# Reading an antibody interface on a PTS EIIB domain, swap by swap

The surface covered by this antibody Fv centers on a loop of small residues running into a helix, flanked by a strand, another helix and neighboring loops. It belongs to the target, a PTS EIIB type-3 domain-containing protein.

Target sequence: MKKALIMCAAGMSSSLMASKTTKYLNEKGYDIEVEATIAATASNLIKEAKYDLYMISPQAKMYYDKLKVLADGADRPLVMIPPQAYAPIPLGIGKLAKIVVDNIK

Starting antibody: VH: QITLKESGPTLVKPTQTLTLTCTFSGFSFSTDEVAISWIRQPPGKALEWLASIYNDDTKLNNPSLKSRLTVTKDTSKNQVVLTMTNMDPVDTATYYCARFNVHMKSPNFTIIWGQGTLVTVSS VL: DIQMTQSPSSLSTSVGDRVTITCRASQDIGYELAWYQQKPGKAPKLLIYAVDVLQSGVASRFSGSGSGTDFTFTISSLQPEDVATYFCQQLGTEVWTFGQGTKLEIK

Predicted starting complex, target first:
């Protein structure tokens, strides 16, 4: 099982996005779990390389440069989530799931 | 069952420092990924977020009040403390603490509020 | 800071009526919107988060819709126990902001 992490500002939808995207991926036959946390508290999780993919929500884009350095140092991919993929509706979930599959190692 | 209760003085004079304590039960900063926020509501007015403290001791303060606010936690006592300096009559409000999940361990957002404590700032 | 503007500020209507309250954000907040009910002397109660997800134990007559900057809260059939102030909250940024509220009364 591989794990991806959404790092958000303080939003309530990140856990919903994580839960729905996990469910969608599992239904499509991928053994991937998506979790969520606050970007402000995520530095140690990246340094410890606990996840196979890190993703930053649109509202947390100010953290990208800092967290990208840490992810590169941990040899783990980190990507921005485009706004269209950060919606808790079927189209958004499908787009986020594709980003996960395309980027997770 | 999760509960939170605010305690502290109900009357404060202008320029004094307010110290409020949020005492909680049903969760712990040592075992749960949660945060506690302080929010106030002046009589008849909108709620205003003041500050948040996370289980990992990350702190966020409202920028408009940042120099006046200090938030700390005592994990062993299940307490969070808000200190607000230089109180003014416009700071008269009901002060709430509220607990919310930090999302890593729950698929659903939840927030639980304390009962609130009215703090009056007057001469 | 993101300003949240509610309309109307107050509303008086009859049991069984449909109630509609709107909330506008000064910036795009996506789906990061919650609705609360607050009765006099009580703490706020979360009804809806992420625009349209009902909290456990909240009656199905409550609903929400919208995205981006324009959001709507609906009570499909007003009940006597729904007399309260209702307000929105954005959580799309680290600085939480709240609508000023809509006071709902029964004629």
């Amino acid at each position: 099982m591989k794990k991806a992490l959404i790092m958000c500002a303080a939003g309530m939808s990140s856990s919903l996005m994580a839960s729905k995207t996990t469910k969608y991926l599992n239904e499509k036959g991928y053994d991937i779990e998506v979790e969520a946390t606050i970007a402000a508290t995520a530095s140690n999780l990246i340094k410890e390389a606990k996840y196979d993919l890190y993703m930053i929500s649109p509202q947390a884009k100010m953290y990208y440069d800092k967290l990208k350095v840490l992810a590169d140092g941990a040899d783990r991919p980190l990507v921005m989530i485009p706004p269209q993929a950060y919606a808790p509706i079927p189209l958004g979930i499908g787009k986020l799931a594709k980003i996960v599959v395309d980027n997770i190692k | 069952q999760i509960t939170l209760k605010e305690s502290g003085p109900t009357l404060v004079k202008p320029t004094q420092t307010l110290t409020l304590t949020c005492t909680f039960s049903g969760f712990s900063f040592s075992t749960d990924e949660v945060a506690i926020s302080w929010i106030r509501q002046p009589p008849g007015k909108a709620l205003e977020w003041l500050a948040s403290i996370y289980n990992d001791d990350t702190k966020l303060n409202n920028p408009s009040l940042k120099s006046r606010l200090t938030v700390t936690k005592d994990t062993s006592k299940n307490q969070v403390v808000l200190t607000m300096t230089n109180m003014d009559p416009v700071d008269t409000a009901t002060y709430y603490c509220a607990r919310f999940n930090v999302h890593m361990k729950s698929p659903n957002f939840t927030i639980i509020w304390g009962q609130g404590t009215l703090v009056t700032v007057s001469s | 800071d993101i300003q949240m503007t509610q309309s109307p500020s107050s509303l008086s209507t009859s049991v069984g009526d449909r109630v509609t309250i709107t909330c506008r954000a000064s910036q795009d907040i996506g789906y990061e919107l919650a609705w609360y009910q607050q009765k006099p002397g009580k703490a706020p109660k979360l009804l809806i988060y992420a625009v349209d997800v009902l909290q456990s134990g909240v009656a199905s007559r409550f609903s929400g819709s919208g995205s981006g900057t324009d959001f709507t809260f609906t009570i499909s059939s007003l009940q006597p126990e729904d007399v309260a102030t209702y307000f929105c909250q954005q959580l799309g940024t680290e600085v939480w902001t709240f609508g000023q509220g809509t006071k709902l009364e029964i004629k």

All structures and binding effects here are computed, not measured. Antibody residues are marked heavy or light, and numbering runs sequentially along each chain instead of following an antibody scheme. Each step is compared with the baseline, the best design so far.

## Light CDR1 at the start of the helix

Light Y31V ranks lower than the starting design. The tyrosine rests against target A87 and P88, while the valine variant cannot be placed reliably. Aromatic rings stack well on proline, and a short, branched side chain probably cannot reach this loop.

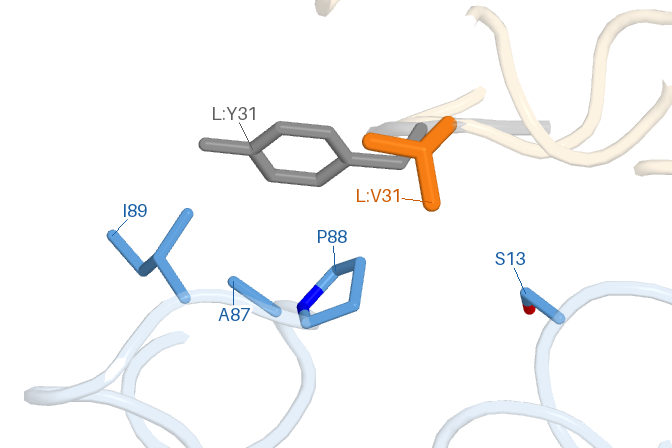
Light Y31V near target A87, P88 and I89, with the old side chain gray, the new one orange and target residues blue. In every panel, a dashed line is a polar contact in that particular model; some don't hold up in repeat predictions, and the text doesn't count them.

With light E32Y, the design ranks far lower. The glutamate hydrogen-bonds to the backbone of target M12 and S13 and to the S13 side chain. A carboxylate suits the exposed amides at the start of a helix, a role tyrosine is unlikely to fill, although the variant gives no dependable structure to check.

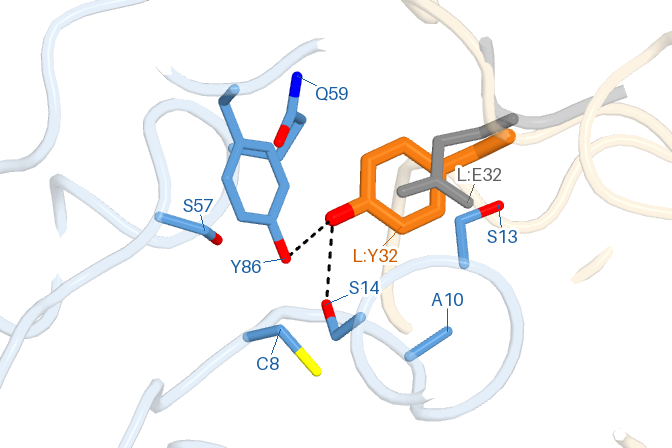
Light E32Y among target S13, S14, Q59 and Y86.

## Light CDR3 and heavy CDR2 against the target's loops

Light G92L ranks lower. Glycine only grazes target A9 and Q59, whereas leucine settles against Q59. The added contact does not explain the drop, though an aliphatic group may be a poor partner for a polar glutamine.

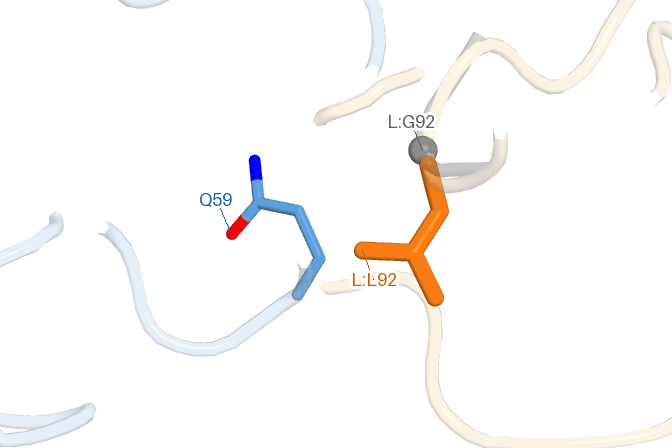
Light G92L beside target Q59.

Another swap there, light G92K, also ranks lower. The faint glycine contacts give way to an uncertain placement, so the cause is unclear. Lysine may bring a charge that finds no partner.

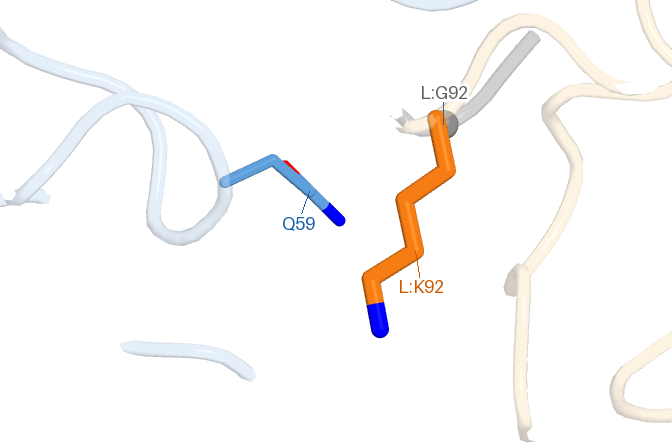
Light G92K beside target Q59.

Heavy T58R lowers the ranking. Threonine fits against target A40 and T41, but arginine keeps only a glancing contact with T41. The compact side chain seems to match this loop better than a long, flexible one.

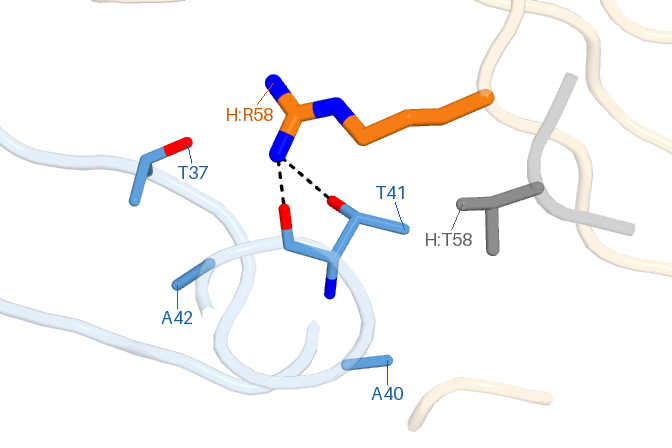
Heavy T58R near target A40, T41 and A42.

Light T93V ranks about level and is not kept. Threonine skims target A9 and A10, and the similarly shaped valine skims only A9. Elsewhere, heavy M104 gains contact with target G11, to no evident benefit.

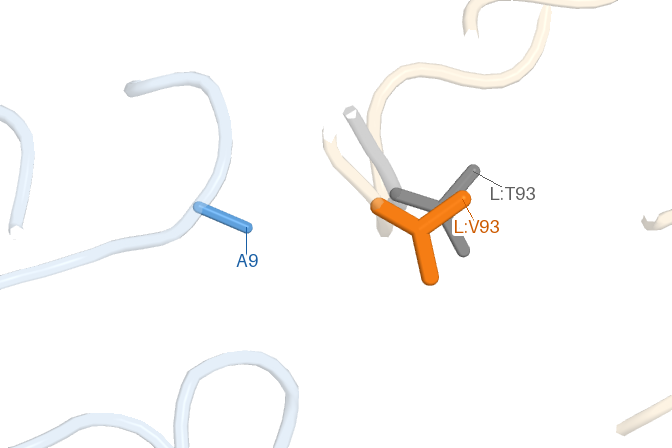
Light T93V next to target A9.

Light L91G ranks higher and becomes the baseline. Leucine lies against target M12 and makes a backbone-to-backbone hydrogen bond with G11, while glycine merely brushes A10 and M12. These thinner contacts do not account for the gain. Removing the side chain may relieve crowding or let the loop relax.

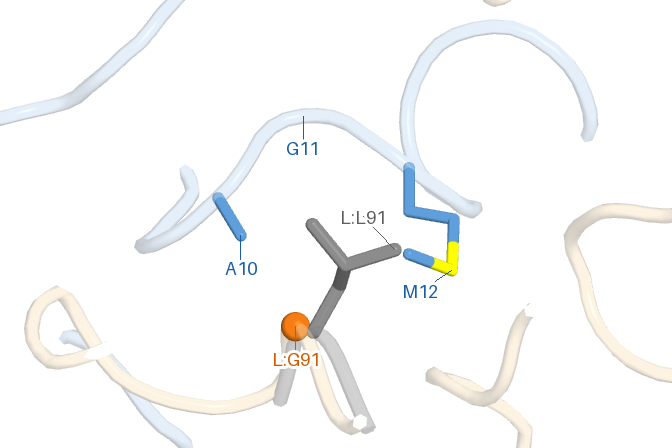
Light L91G with target A10, G11 and M12.

## Around target M12 and S13

Heavy S106I + light A34V leaves the ranking essentially unchanged, and the baseline stays. Heavy position 106 hardly reaches target S15 with either side chain, and light position 34 meets target M12 with both. That methionine gains light Q89 as a neighbor and loses light Y49, which looks like an even trade.

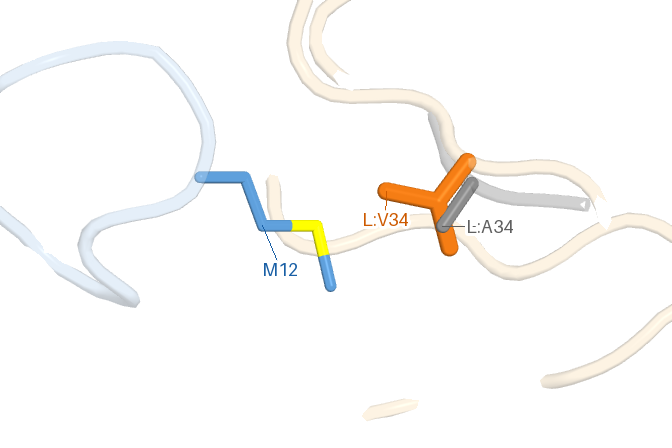
Light A34V beside target M12.

Heavy F109W + light G91A also ranks about the same and is set aside. Tryptophan keeps the phenylalanine's contact with target M12 and adds G11, while alanine meets M12 more fully than glycine does. Meanwhile, light A50 loses target S13. Extra bulk brings no net advantage, though the individual effects cannot be separated.

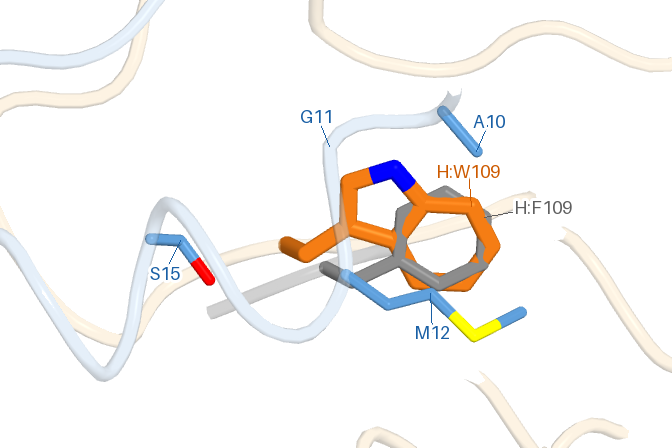
Heavy F109W with target G11, M12 and S15.

Light E32T ranks far lower. In this baseline, the glutamate hydrogen-bonds to the backbone and side chain of target S13, and with threonine no trustworthy arrangement emerges. Since a large and a small hydroxyl-bearing residue both fare badly, the position probably depends on glutamate's charge and reach.

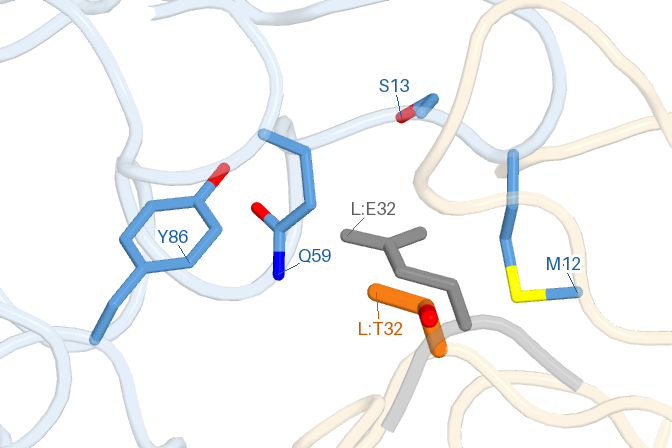
Light E32T among target M12, S13, Q59 and Y86.

## The patch near target A40 and Y63

Heavy L60I makes no real difference to the ranking and is not carried forward. Leucine and isoleucine alike only graze target A40, so moving the branch point appears to change little.

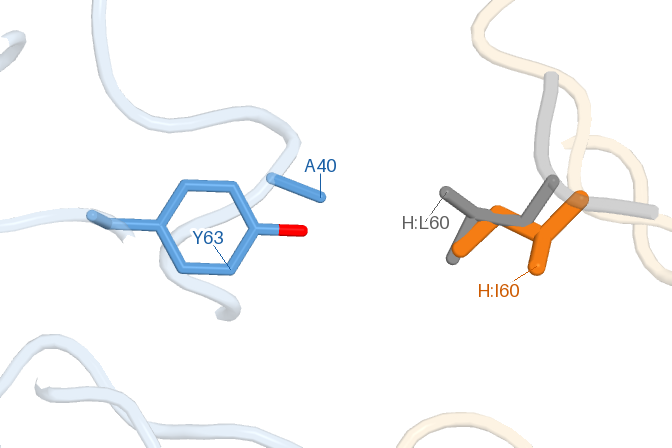
Heavy L60I near target A40 and Y63.

Light T93V, now on the baseline containing light L91G, ranks lower. Its faint contacts shift from target A9 and A10 to A9 and Q59, too little to explain the result. The same swap is neutral in the starting design, which suggests that the nearby glycine alters what this loop tolerates.

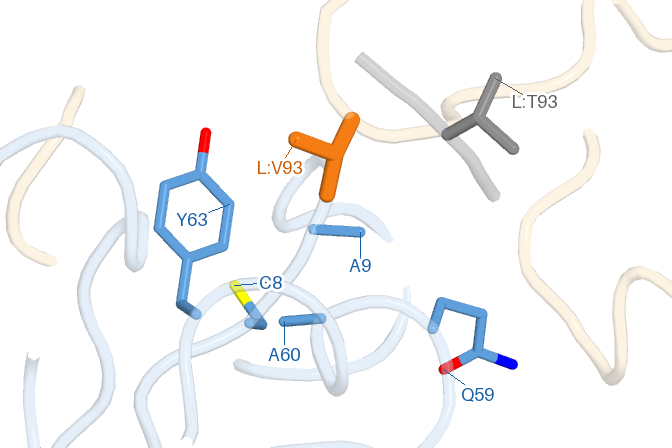
Light T93V near target A9, Q59 and Y63.

After light E94W, the design ranks far lower. Glutamate both leans on target Y63 and hydrogen-bonds to it, whereas the tryptophan variant has no reliable placement. The bulky indole cannot accept a hydrogen bond as a carboxylate does, which may be the problem.

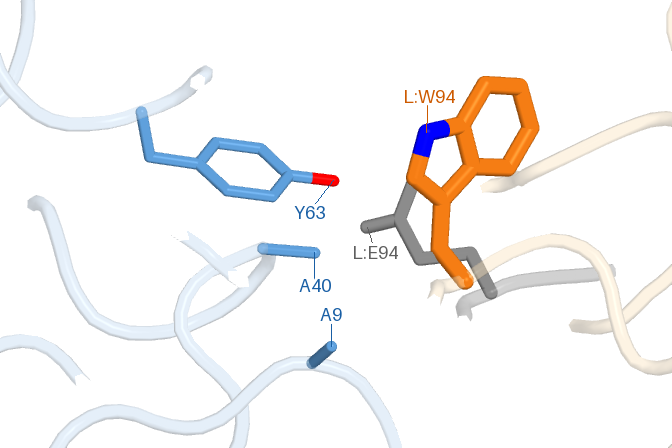
Light E94W with target A9, A40 and Y63.

## Along the helix and the neighboring strand

The pair heavy P107L + light E94G ranks far lower. It removes a proline that sits against target L16 and S19 along with the glutamate that bonds to target Y63, and the resulting geometry is uncertain. The previous step makes the glutamate a suspect, but losing proline's rigidity could also contribute.

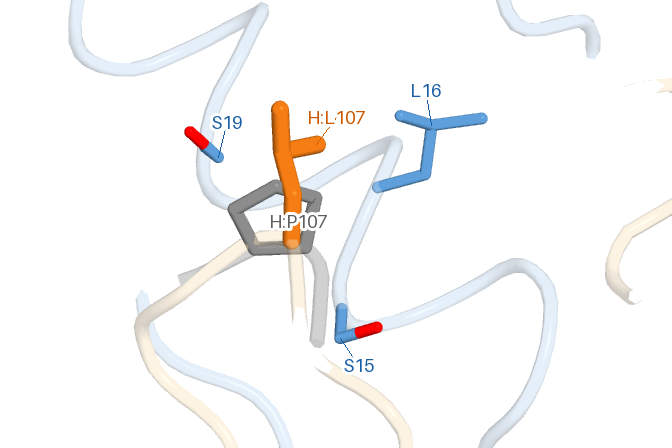
Heavy P107L beside target S15, L16 and S19.

Light A50R sends the ranking far lower. Alanine tucks against target S13, and the arginine variant cannot be positioned with confidence. A long, charged side chain plausibly has too little room so near the helix.

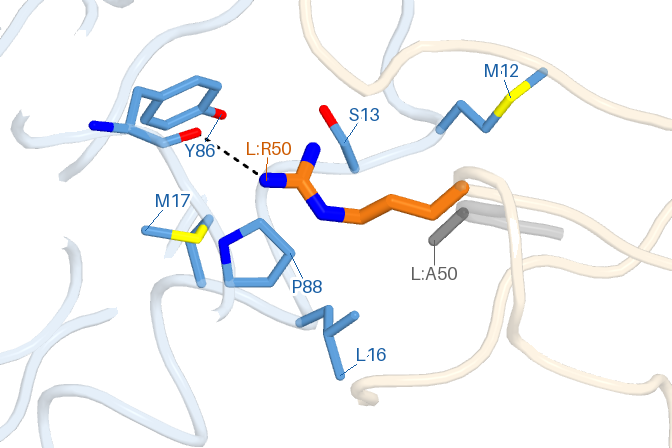
Light A50R among target M12, S13, L16 and Y86.

Heavy M104F ranks higher and joins the baseline. Just before the swap, methionine contacts target S15. Phenylalanine keeps that contact, extends to G11 and A36, and forms a backbone-to-backbone hydrogen bond with A36. Nearby, the backbone of heavy V102 gains hydrogen bonds to target T37 and the I38 backbone, and heavy H103 gains one to T37. The rigid ring may wedge between helix and strand, aligning heavy CDR3 with the strand's edge, although light A50 loses contact with target S13.

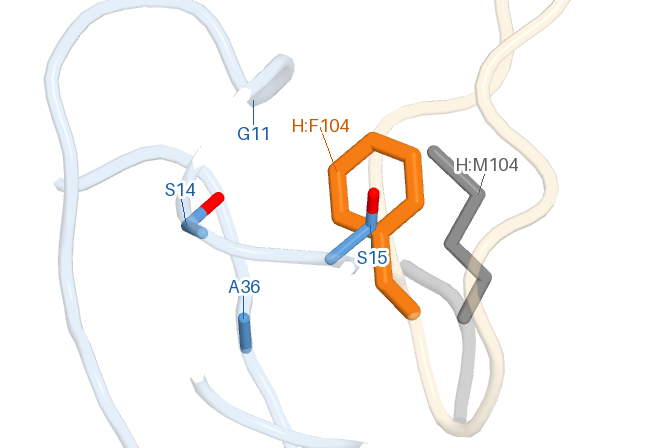
Heavy M104F with target G11, S15 and A36.

## The rim at target T41, Q59 and Y63

Heavy D56S ranks on a par with the baseline and is not adopted. Aspartate rests against target T41, which serine scarcely reaches. Heavy H103 also loses its hydrogen bond and packing with target T37, so these particular contacts seem dispensable.

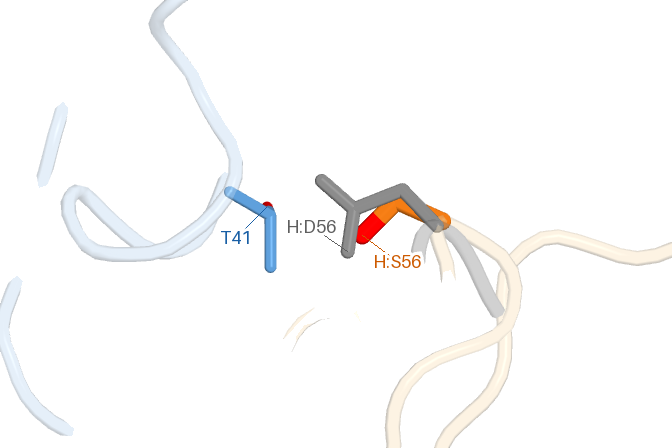
Heavy D56S next to target T41.

Heavy L60R + light G92Y ranks higher, and both swaps are kept. Arginine hydrogen-bonds to target Y63, where leucine only brushes A40 and Y63. Tyrosine lies against target Q59, which glycine hardly reaches, and light E32 gains a hydrogen bond to that glutamine. In exchange, heavy T58 loses contact with target T41, and heavy K105 loses its salt bridge with target E35. A flat ring may suit the glutamine's amide better than leucine or lysine does, but neither swap is tested alone, so the credit belongs to the pair.

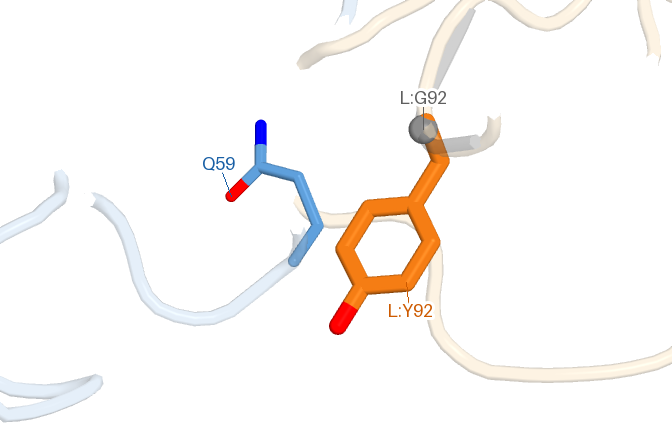
Light G92Y beside target Q59.

## What the target wants from a binder

The best design overall carries heavy L60R + heavy M104F + light L91G + light G92Y. It ranks far higher than the start, and its interface is predicted with confidence.

Final antibody: VH: QITLKESGPTLVKPTQTLTLTCTFSGFSFSTDEVAISWIRQPPGKALEWLASIYNDDTKRNNPSLKSRLTVTKDTSKNQVVLTMTNMDPVDTATYYCARFNVHFKSPNFTIIWGQGTLVTVSS VL: DIQMTQSPSSLSTSVGDRVTITCRASQDIGYELAWYQQKPGKAPKLLIYAVDVLQSGVASRFSGSGSGTDFTFTISSLQPEDVATYFCQQGYTEVWTFGQGTKLEIK

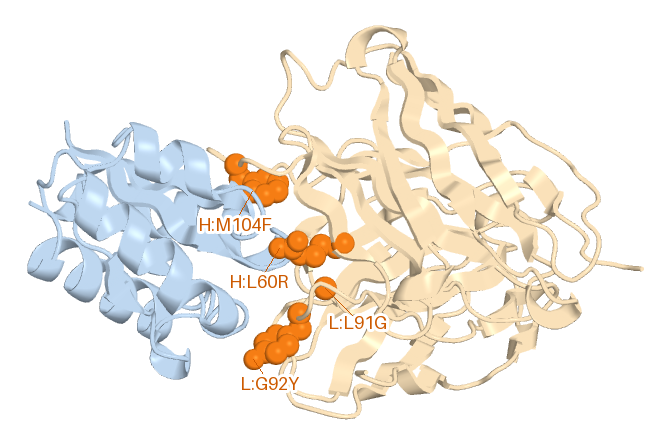
The whole final complex, with the target pale blue, the antibody pale orange and side chains that differ from the start as orange spheres.

The predictions favor glutamates at light 32, facing the helix start at target S13, and at light 94, facing target Y63. Every variant that replaces either one ranks far lower. Aromatic rings are preferred at light 31, against target A87 and P88, and at heavy 104, between helix and strand, where heavy CDR3 also pairs with the target's backbone. Arginine at heavy 60 and tyrosine at light 92 are favored together.

Elsewhere, predicted binding is best served by compact residues: glycine at light 91, alanine at light 50, and threonine at heavy 58 and light 93. Proline at heavy 107 is prudent to keep, though its role is not isolated. The predictions argue against arginine at light 50 or heavy 58, and against leucine or lysine at light 92. They also show no reward for extra bulk around target M12, so added contact alone is a poor reason to keep a swap.